Side-chain preferences of a minibinder against a DUF1569 protein

A phenylalanine on a loop, set between a proline and a second phenylalanine, is the most distinctive residue of the binding site on the DUF1569 domain-containing protein from Litoribacter. Aliphatic patches and a cluster of histidines complete the site, which a 92-residue minibinder approaches with its first two helices. Nothing here is measured in a laboratory: every structure and every outcome is computed.

Target sequence: MDKQLFQKLKLLQADQKPSFGIMTPQHMVEHLILTLKLSQGKIQVPTIKPTPEALAIKHNIIVEKENIPRGIQAPGTNGTLLPLRYNSLEEAKAELLKAWQQFELYYFQHTDATNVHPFFGELNYSEWKSFHSKHFQHHFSQFDIDFKH

Starting design: MDRAAIARFFARRFIERIEAFREELESEDFSDEEMREEGEALEYFQEALGDLRDFAANSDDDEVKRLIREASEAVEEAYQAFQRKLEEFRRR

Predicted starting complex, target first:
Amino acid sequence: MDKQLFQKLKLLQADQKPSFGIMTPQHMVEHLILTLKLSQGKIQVPTIKPTPEALAIKHNIIVEKENIPRGIQAPGTNGTLLPLRYNSLEEAKAELLKAWQQFELYYFQHTDATNVHPFFGELNYSEWKSFHSKHFQHHFSQFDIDFKH
Amino acid sequence: MDRAAIARFFARRFIERIEAFREELESEDFSDEEMREEGEALEYFQEALGDLRDFAANSDDDEVKRLIREASEAVEEAYQAFQRKLEEFRRR
Repeated sequence: MDKQLFQKLKLLQADQKPSFGIMTPQHMVEHLILTLKLSQGKIQVPTIKPTPEALAIKHNIIVEKENIPRGIQAPGTNGTLLPLRYNSLEEAKAELLKAWQQFELYYFQHTDATNVHPFFGELNYSEWKSFHSKHFQHHFSQFDIDFKH
Repeated sequence: MDRAAIARFFARRFIERIEAFREELESEDFSDEEMREEGEALEYFQEALGDLRDFAANSDDDEVKRLIREASEAVEEAYQAFQRKLEEFRRR
């Protein structure tokens, strides 16, 4: 993951336009940073007791290699984006690489931890890693960058 | 389970969580650090709504469309609740 992430980030250019969606390259990178923070429990969302159906659905989505379909606009913002958190794309890239390392370190230190995703529910390390791989693949594809796994 | 059924399920779970979040915002007092953490949690919900829309994209299912609109409205309501709480906090 680290090697691929580093190499693929080099392909992003600040003025590059997405093939779908509304994110700039920096908005996309910052979105991935937030999701990595969520996976480490730095921000907590309410826990809802899972049902057997919820656990089965989570397994099918996280384990299977289905792609996230292309979206048209972010709902709730009426097609607007959250304010940028970093001063440049290059700064955001450095922060994403750091956030990935912190994600790996967190689960190395807290092997059995889980953290809550707003619609998938509780995910362990293996499930979060699979989710991040698919999530990165989806968002990098907005800029015609193939992110494998 | 088909893709529309999965999208309906995830949208309902998302709505339940954002509504629980809004209720916590309205009913609790927060320290400085907790207010910052709540702001970041709201940002995660806003970003996750985008991912939920991507997952549900191109669905012809009317219930999926309705639930996505409901999810969007619930996030907006949580945003407004956070802004009100932040104003109260700043006046203290």

At the outset, binder helix 1 lies against target Pro46, Ile57 and the loop around that phenylalanine, Phe119, while helix 2 runs past target Leu34 and Leu82 to His31, His135, His138 and His139. Each mutant is made from, and compared with, the working design, meaning the best so far. Mutated residues are always the binder's, and the residues they touch are the target's.

(1) F14E and A20S alter helix 1, where Phe14 rests on target Pro118 and Phe119, and Ala20 on Pro46. Think of the pair as a large downgrade to predicted binding; it is discarded. No reliable pose emerges. A carboxylate probably suits the nonpolar loop poorly, although the serine may share the blame.

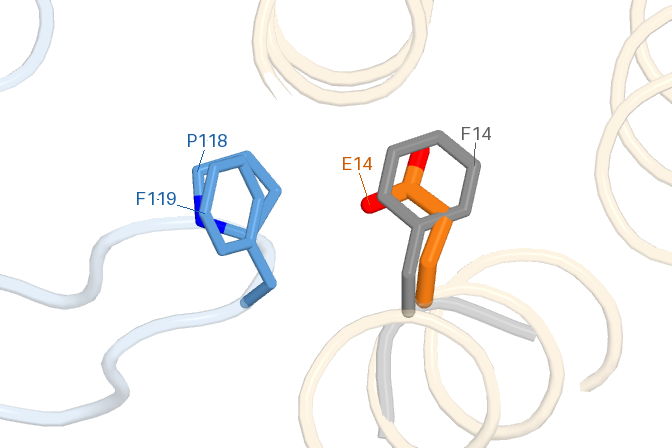
F14E laid onto the earlier pose beside target Pro118 and Phe119, with the old side chain gray, the new one orange and target residues blue. Here and below, any dashes link polar atoms that lie close in one sampled model; the text goes by what most predictions agree on, which may be fewer bonds.

(2) G50E and F55K replace Gly50, which has no steady partner, and Phe55, which grazes target Ile68 and Pro69. It would seem that they leave predicted affinity far lower, and neither is kept. The binder cannot be placed with confidence. Either new charge may be costly to bury.

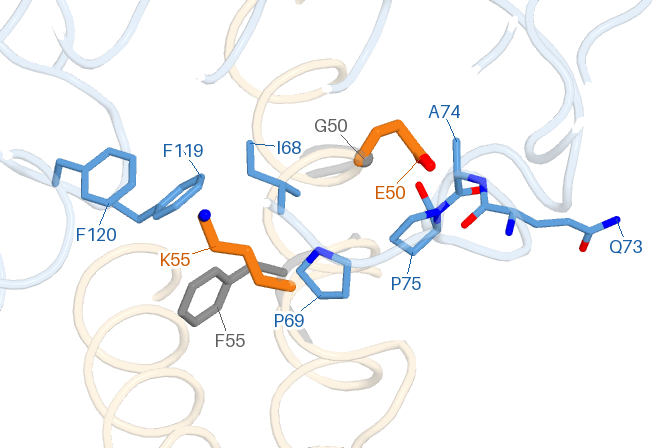
F55K and G50E laid onto the earlier pose, near target Ile68, Pro69, Gln73 and Phe119.

(3) F21I removes a ring that lies on target Pro46. As long as it is included, the binder is expected to fall far behind the working design, so Phe21 stays. The pose becomes uncertain. A branched side chain perhaps covers proline less well than a flat ring does.

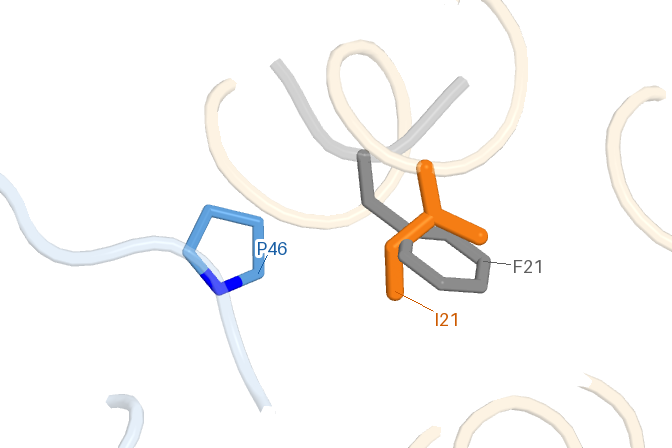
F21I beside target Pro46.

(4) E16F changes a helix 1 glutamate that only brushes target Ile48. This mutant is one to drop: it is predicted to bind worse. With no dependable pose, contacts cannot explain why a nonpolar ring fails to help here.

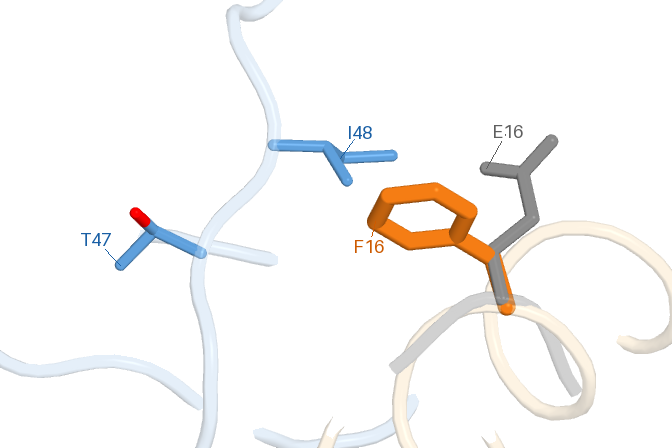
E16F beside target Thr47 and Ile48.

(5) Y44E replaces the helix 2 tyrosine seated on target Leu34, Thr35 and Leu38. Think of it as a severe downgrade to modelled binding, and one left behind. No convincing complex results, plausibly because a smaller, charged side chain cannot cover the leucines as a ring does.

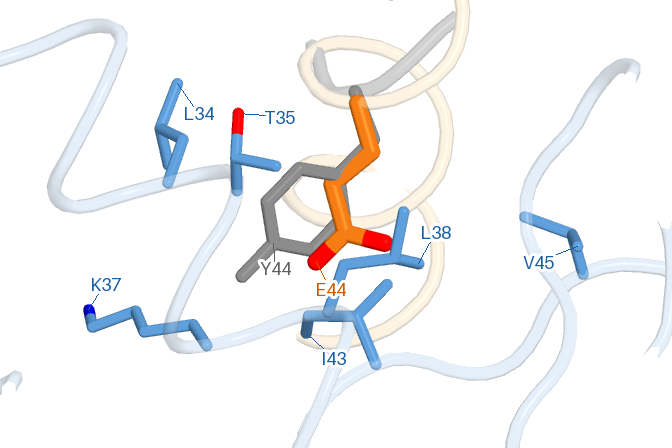
Y44E laid onto the earlier pose, near target Leu34, Thr35 and Leu38.

(6) A48L enlarges a helix 2 alanine that just reaches target Pro118 and Phe119. It would seem to leave predicted affinity about where it was, so Ala48 remains. The leucine presses on both residues and on His117, but the pose shifts, and binder Phe14 loses Pro118 while Arg3 loses Pro69. Gains and losses appear to cancel.

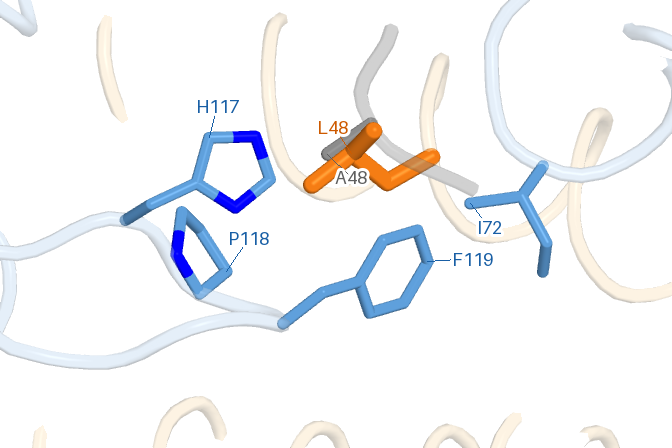
A48L among target Ile72, His117, Pro118 and Phe119.

(7) A41G and Q46H both fall in helix 2, where Ala41 skims target Ile43 and Gln44, and Gln46 lies against Leu82. As long as both are included, the binder is predicted to outbind the working design by a wide margin, and this mutant takes its place. His46 keeps Leu82 and adds hydrogen bonding to target Thr80, including its backbone. Gly41 still skims Ile43, while binder Tyr44 gains Lys42 and Phe45 gains Ile43. Histidine may secure one target loop while glycine lets another approach, but neither mutation is tested alone.

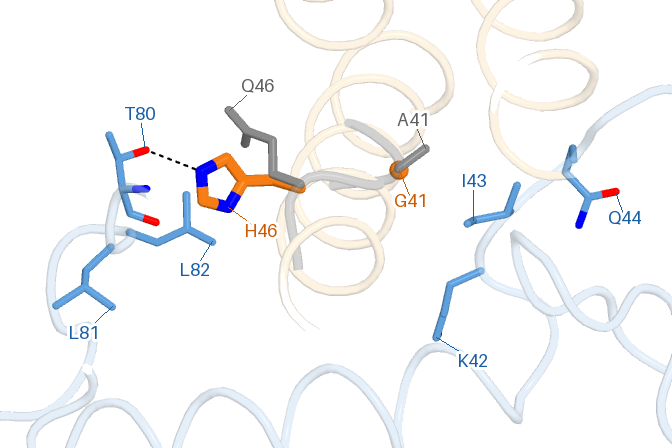
Q46H and A41G with target Lys42, Ile43, Gln44, Thr80 and Leu82.

(8) R3D and E47L replace Arg3, which touches target Pro69, and Glu47, which hydrogen-bonds to His31 and lies along Leu34 and Leu82. The mutant is rejected, with far weaker computed binding. Asp3 finds no lasting partner, and Leu47 keeps the packing without the hydrogen bond. Binder Asp54 also loses its bond to His138. Poorer pairing with the histidines is a likely cause, though position 3 may contribute.

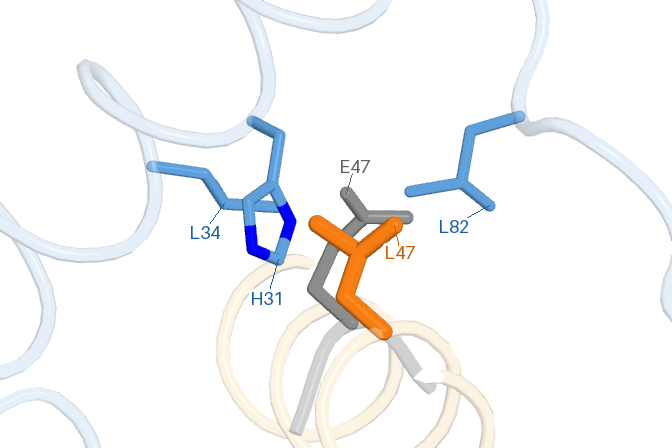
E47L with target His31, Leu34 and Leu82.

(9) D54I exchanges a helix 2 aspartate that leans on target His138 and hydrogen-bonds to it. Think of this as a large downgrade to predicted binding; Asp54 is retained. Isoleucine still touches His138 but cannot bond to it, which suggests that this histidine needs a polar partner.

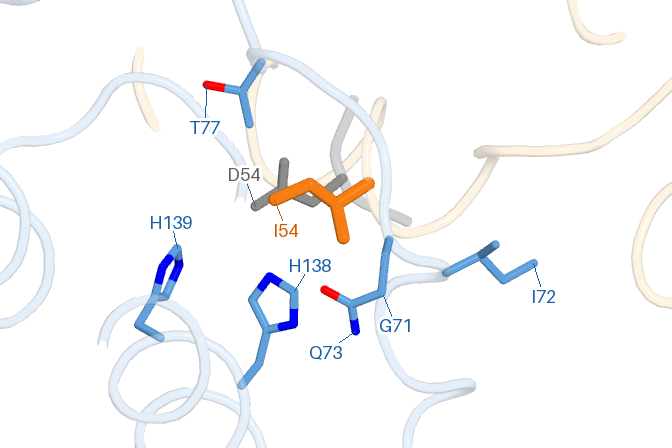
D54I near target Gly71, His138 and His139.

(10) E43H and F45N change Glu43, which meets target Leu82 and forms a salt bridge with Arg85, and Phe45, which covers Ile43, Val45 and Pro118. It would seem that expected affinity ends up much lower, so both are set aside. No trustworthy pose remains. The loss of the charge, the aromatic surface or both could be responsible.

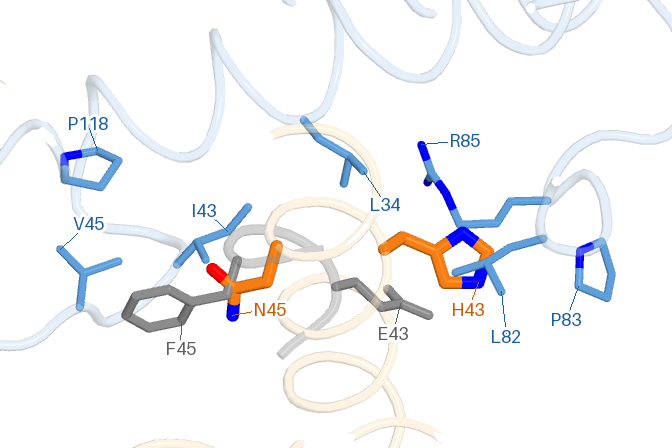
E43H and F45N with target Ile43, Val45, Leu82, Arg85 and Pro118.

(11) R17M and A57M replace Arg17, which rests on target Pro118 and hydrogen-bonds to its backbone, and Ala57, which grazes Ile72. As long as they are included, the binder is predicted to underperform the working design, which therefore stands. Met17 spreads over target Val45, Pro46, Ile48 and Pro118, and Met57 over Gly71 to Ala74. The added packing may not repay the lost hydrogen bond, or the contacts given up by binder Phe10, Phe14 and Tyr44.

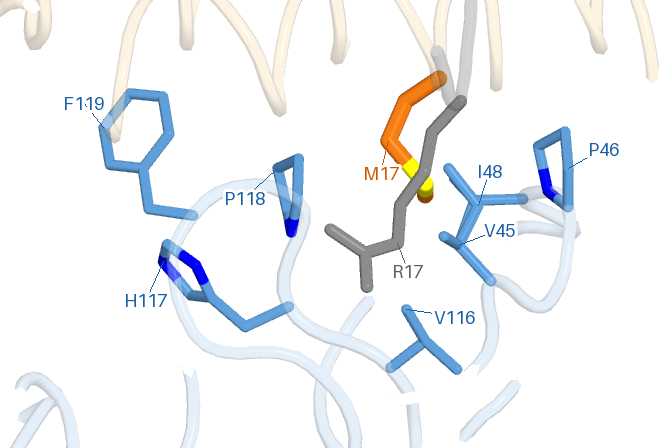
R17M near target Val45, Pro46, Ile48 and Pro118.

(12) F55W enlarges a helix 2 ring that now sits against target Ile61 and Pro69. The mutant is one to drop, being modelled to bind far worse. Tryptophan keeps Pro69 but trades Ile61 for Ile68, while binder Tyr44 loses Lys42 and Phe45 loses Ile43. Its bulk may disturb the seating of the helix.

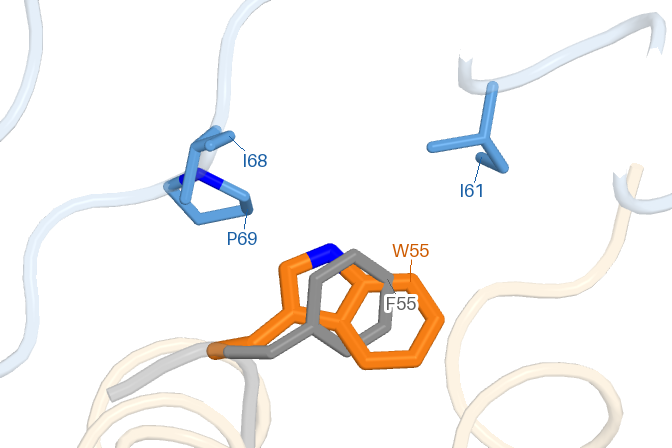
F55W with target Ile61, Ile68 and Pro69.

(13) G41A and R53Q affect light contacts, those of Gly41 with target Ile43 and of Arg53 with the loop from Thr77 to Thr80. Think of the combination as a major downgrade to computed binding; it is not adopted. Ala41 brushes Ile43 and Gln44, and Gln53 only just reaches Gln73. Binder Tyr44 loses Lys37 and Lys42, and Phe45 loses Ile43. This fits the idea that glycine allows a closer approach, but R53Q prevents a firm assignment.

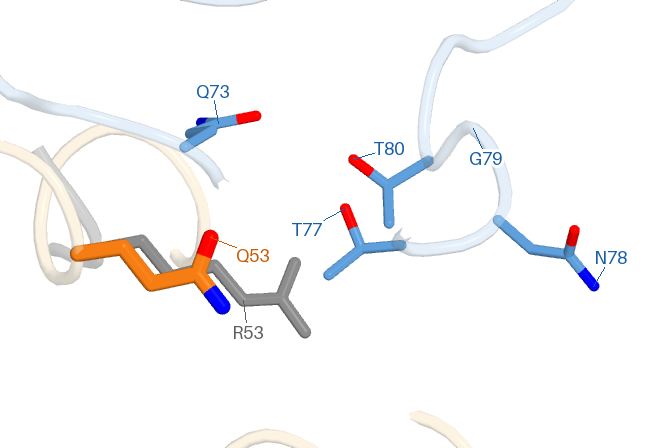
R53Q near target Gln73 and Thr77 to Thr80.

(14) D51E lengthens the aspartate that hydrogen-bonds to target His31, His135 and His139 and lies against Phe119. It would seem that this leaves predicted affinity far lower, so Asp51 stays. The glutamate abandons the histidines for target Ile72 and Gln73, and the pose shifts. Since the charge is unchanged, the cluster probably requires the shorter reach of aspartate.

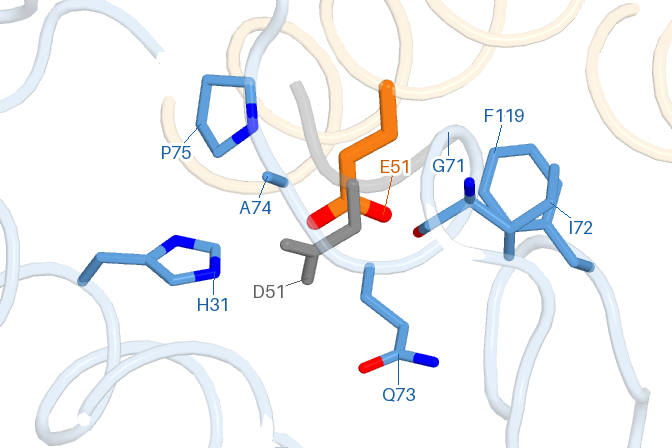
D51E with target His31, Ile72, Gln73 and Phe119.

(15) F9H swaps a helix 1 ring that rests on target Ala54 and Ile57. This mutant is a keeper: it is predicted to bind better and becomes the working design. His9 touches the same residues, while binder Glu16 gains Ile48 and Phe10 loses Ile61. These contacts do not clearly explain the gain, although a smaller, more polar ring may suit a spot near target Glu53.

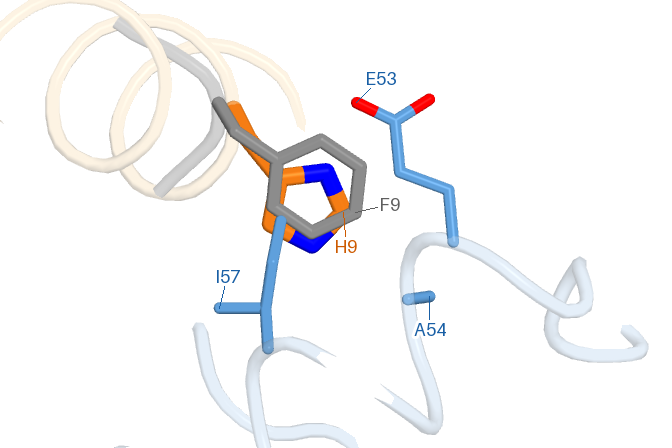
F9H beside target Glu53, Ala54 and Ile57.

(16) F10M replaces the neighbouring ring, which nestles among target Ile57, Phe119 and Phe120. As long as it is included, the binder is expected to trail the working design badly, so Phe10 is retained. Methionine keeps the phenylalanines but loses Ile57, and binder Phe14 slips off Pro118. A broad, rigid ring seems better able to bridge the target's helix and loop.

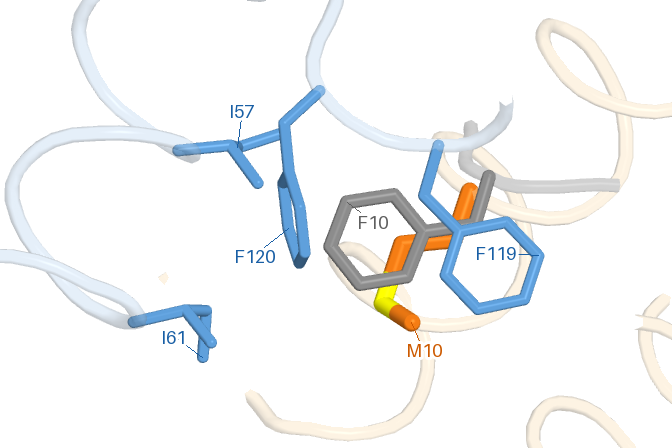
F10M among target Ile57, Ile61, Phe119 and Phe120.

(17) M1F and F10M pair that same substitution with a change at Met1, which also touches target Ile57. The mutant is discarded, with far worse predicted binding. Phe1 lies on Ala56 and Ile57, while Met10 again reaches only Phe119 and Phe120. F10M alone suffices for a large loss, and a terminal ring apparently cannot repair it.

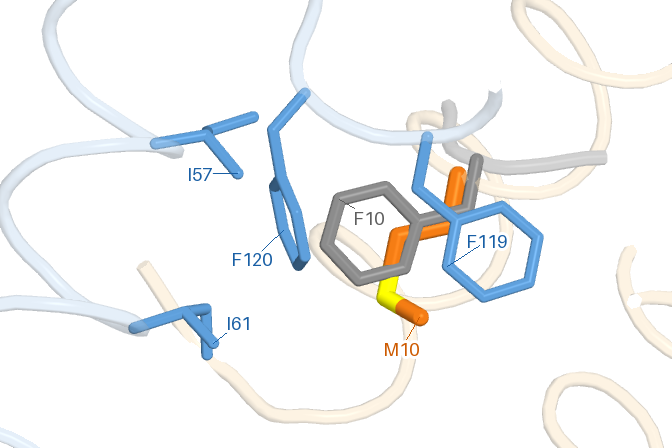
F10M in the double mutant, with target Ile57, Ile61, Phe119 and Phe120.

(18) Y44I and F55Y alter Tyr44, which spans target Leu34, Lys37, Leu38, Lys42 and Ile43, and Phe55, which rests on Pro69. It would seem that they leave modelled affinity much lower, and neither is carried forward. In a shifted pose, Ile44 meets Leu38, Ile43 and Pro118, and Tyr55 moves to Ile61 and Phe119. Binder Glu43 loses its salt bridge to Arg85, and His46 its bond to Thr80. Either mutation could be unseating helix 2.

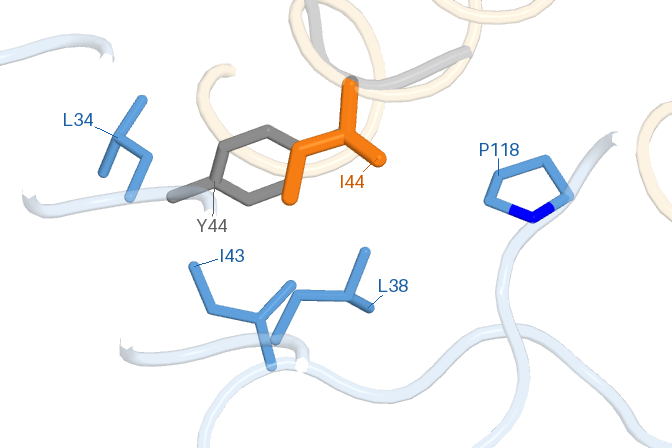
Y44I, with the earlier binder laid onto the new pose, near target Leu34, Leu38, Ile43 and Pro118.

The best design overall is mutant 15, which carries F9H, A41G and Q46H. It has a confidently modelled interface and is predicted to bind far better than the starting design.

Final design: MDRAAIARHFARRFIERIEAFREELESEDFSDEEMREEGEGLEYFHEALGDLRDFAANSDDDEVKRLIREASEAVEEAYQAFQRKLEEFRRR

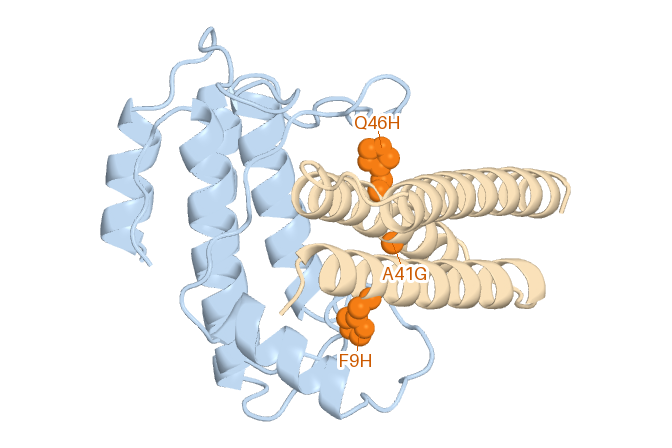
The whole final complex, with the target pale blue, the binder pale orange and the side chains changed by F9H, A41G and Q46H as orange spheres.

Against this target, the predictions favor closely fitted polar groups opposite the histidines. Binder Asp51 engages target His31, His135 and His139, and binder Asp54 engages His138; single mutations support both choices. Binder Glu47 at target His31, Glu43 at Arg85 and Arg17 at the Pro118 backbone also appear worth keeping, though that evidence comes from paired mutations.

On the nonpolar patches, the predictions favor aromatic rings: binder Phe10, and probably Phe14 and Phe45, around the target's Phe119 loop, Phe21 near target Val45 and Pro46, Tyr44 over Leu34 and Leu38, and Phe55 at Pro69. They prefer histidine at binder position 9, and glycine at 41 together with histidine at 46. They disfavor charges in place of interface rings, aliphatic substitutes at positions 10 and 21, phenylalanine at 16, a longer acid at 51, isoleucine at 54 and a bulkier ring at 55. Added packing brings no predicted benefit in these mutants when it displaces established hydrogen bonds and ring contacts.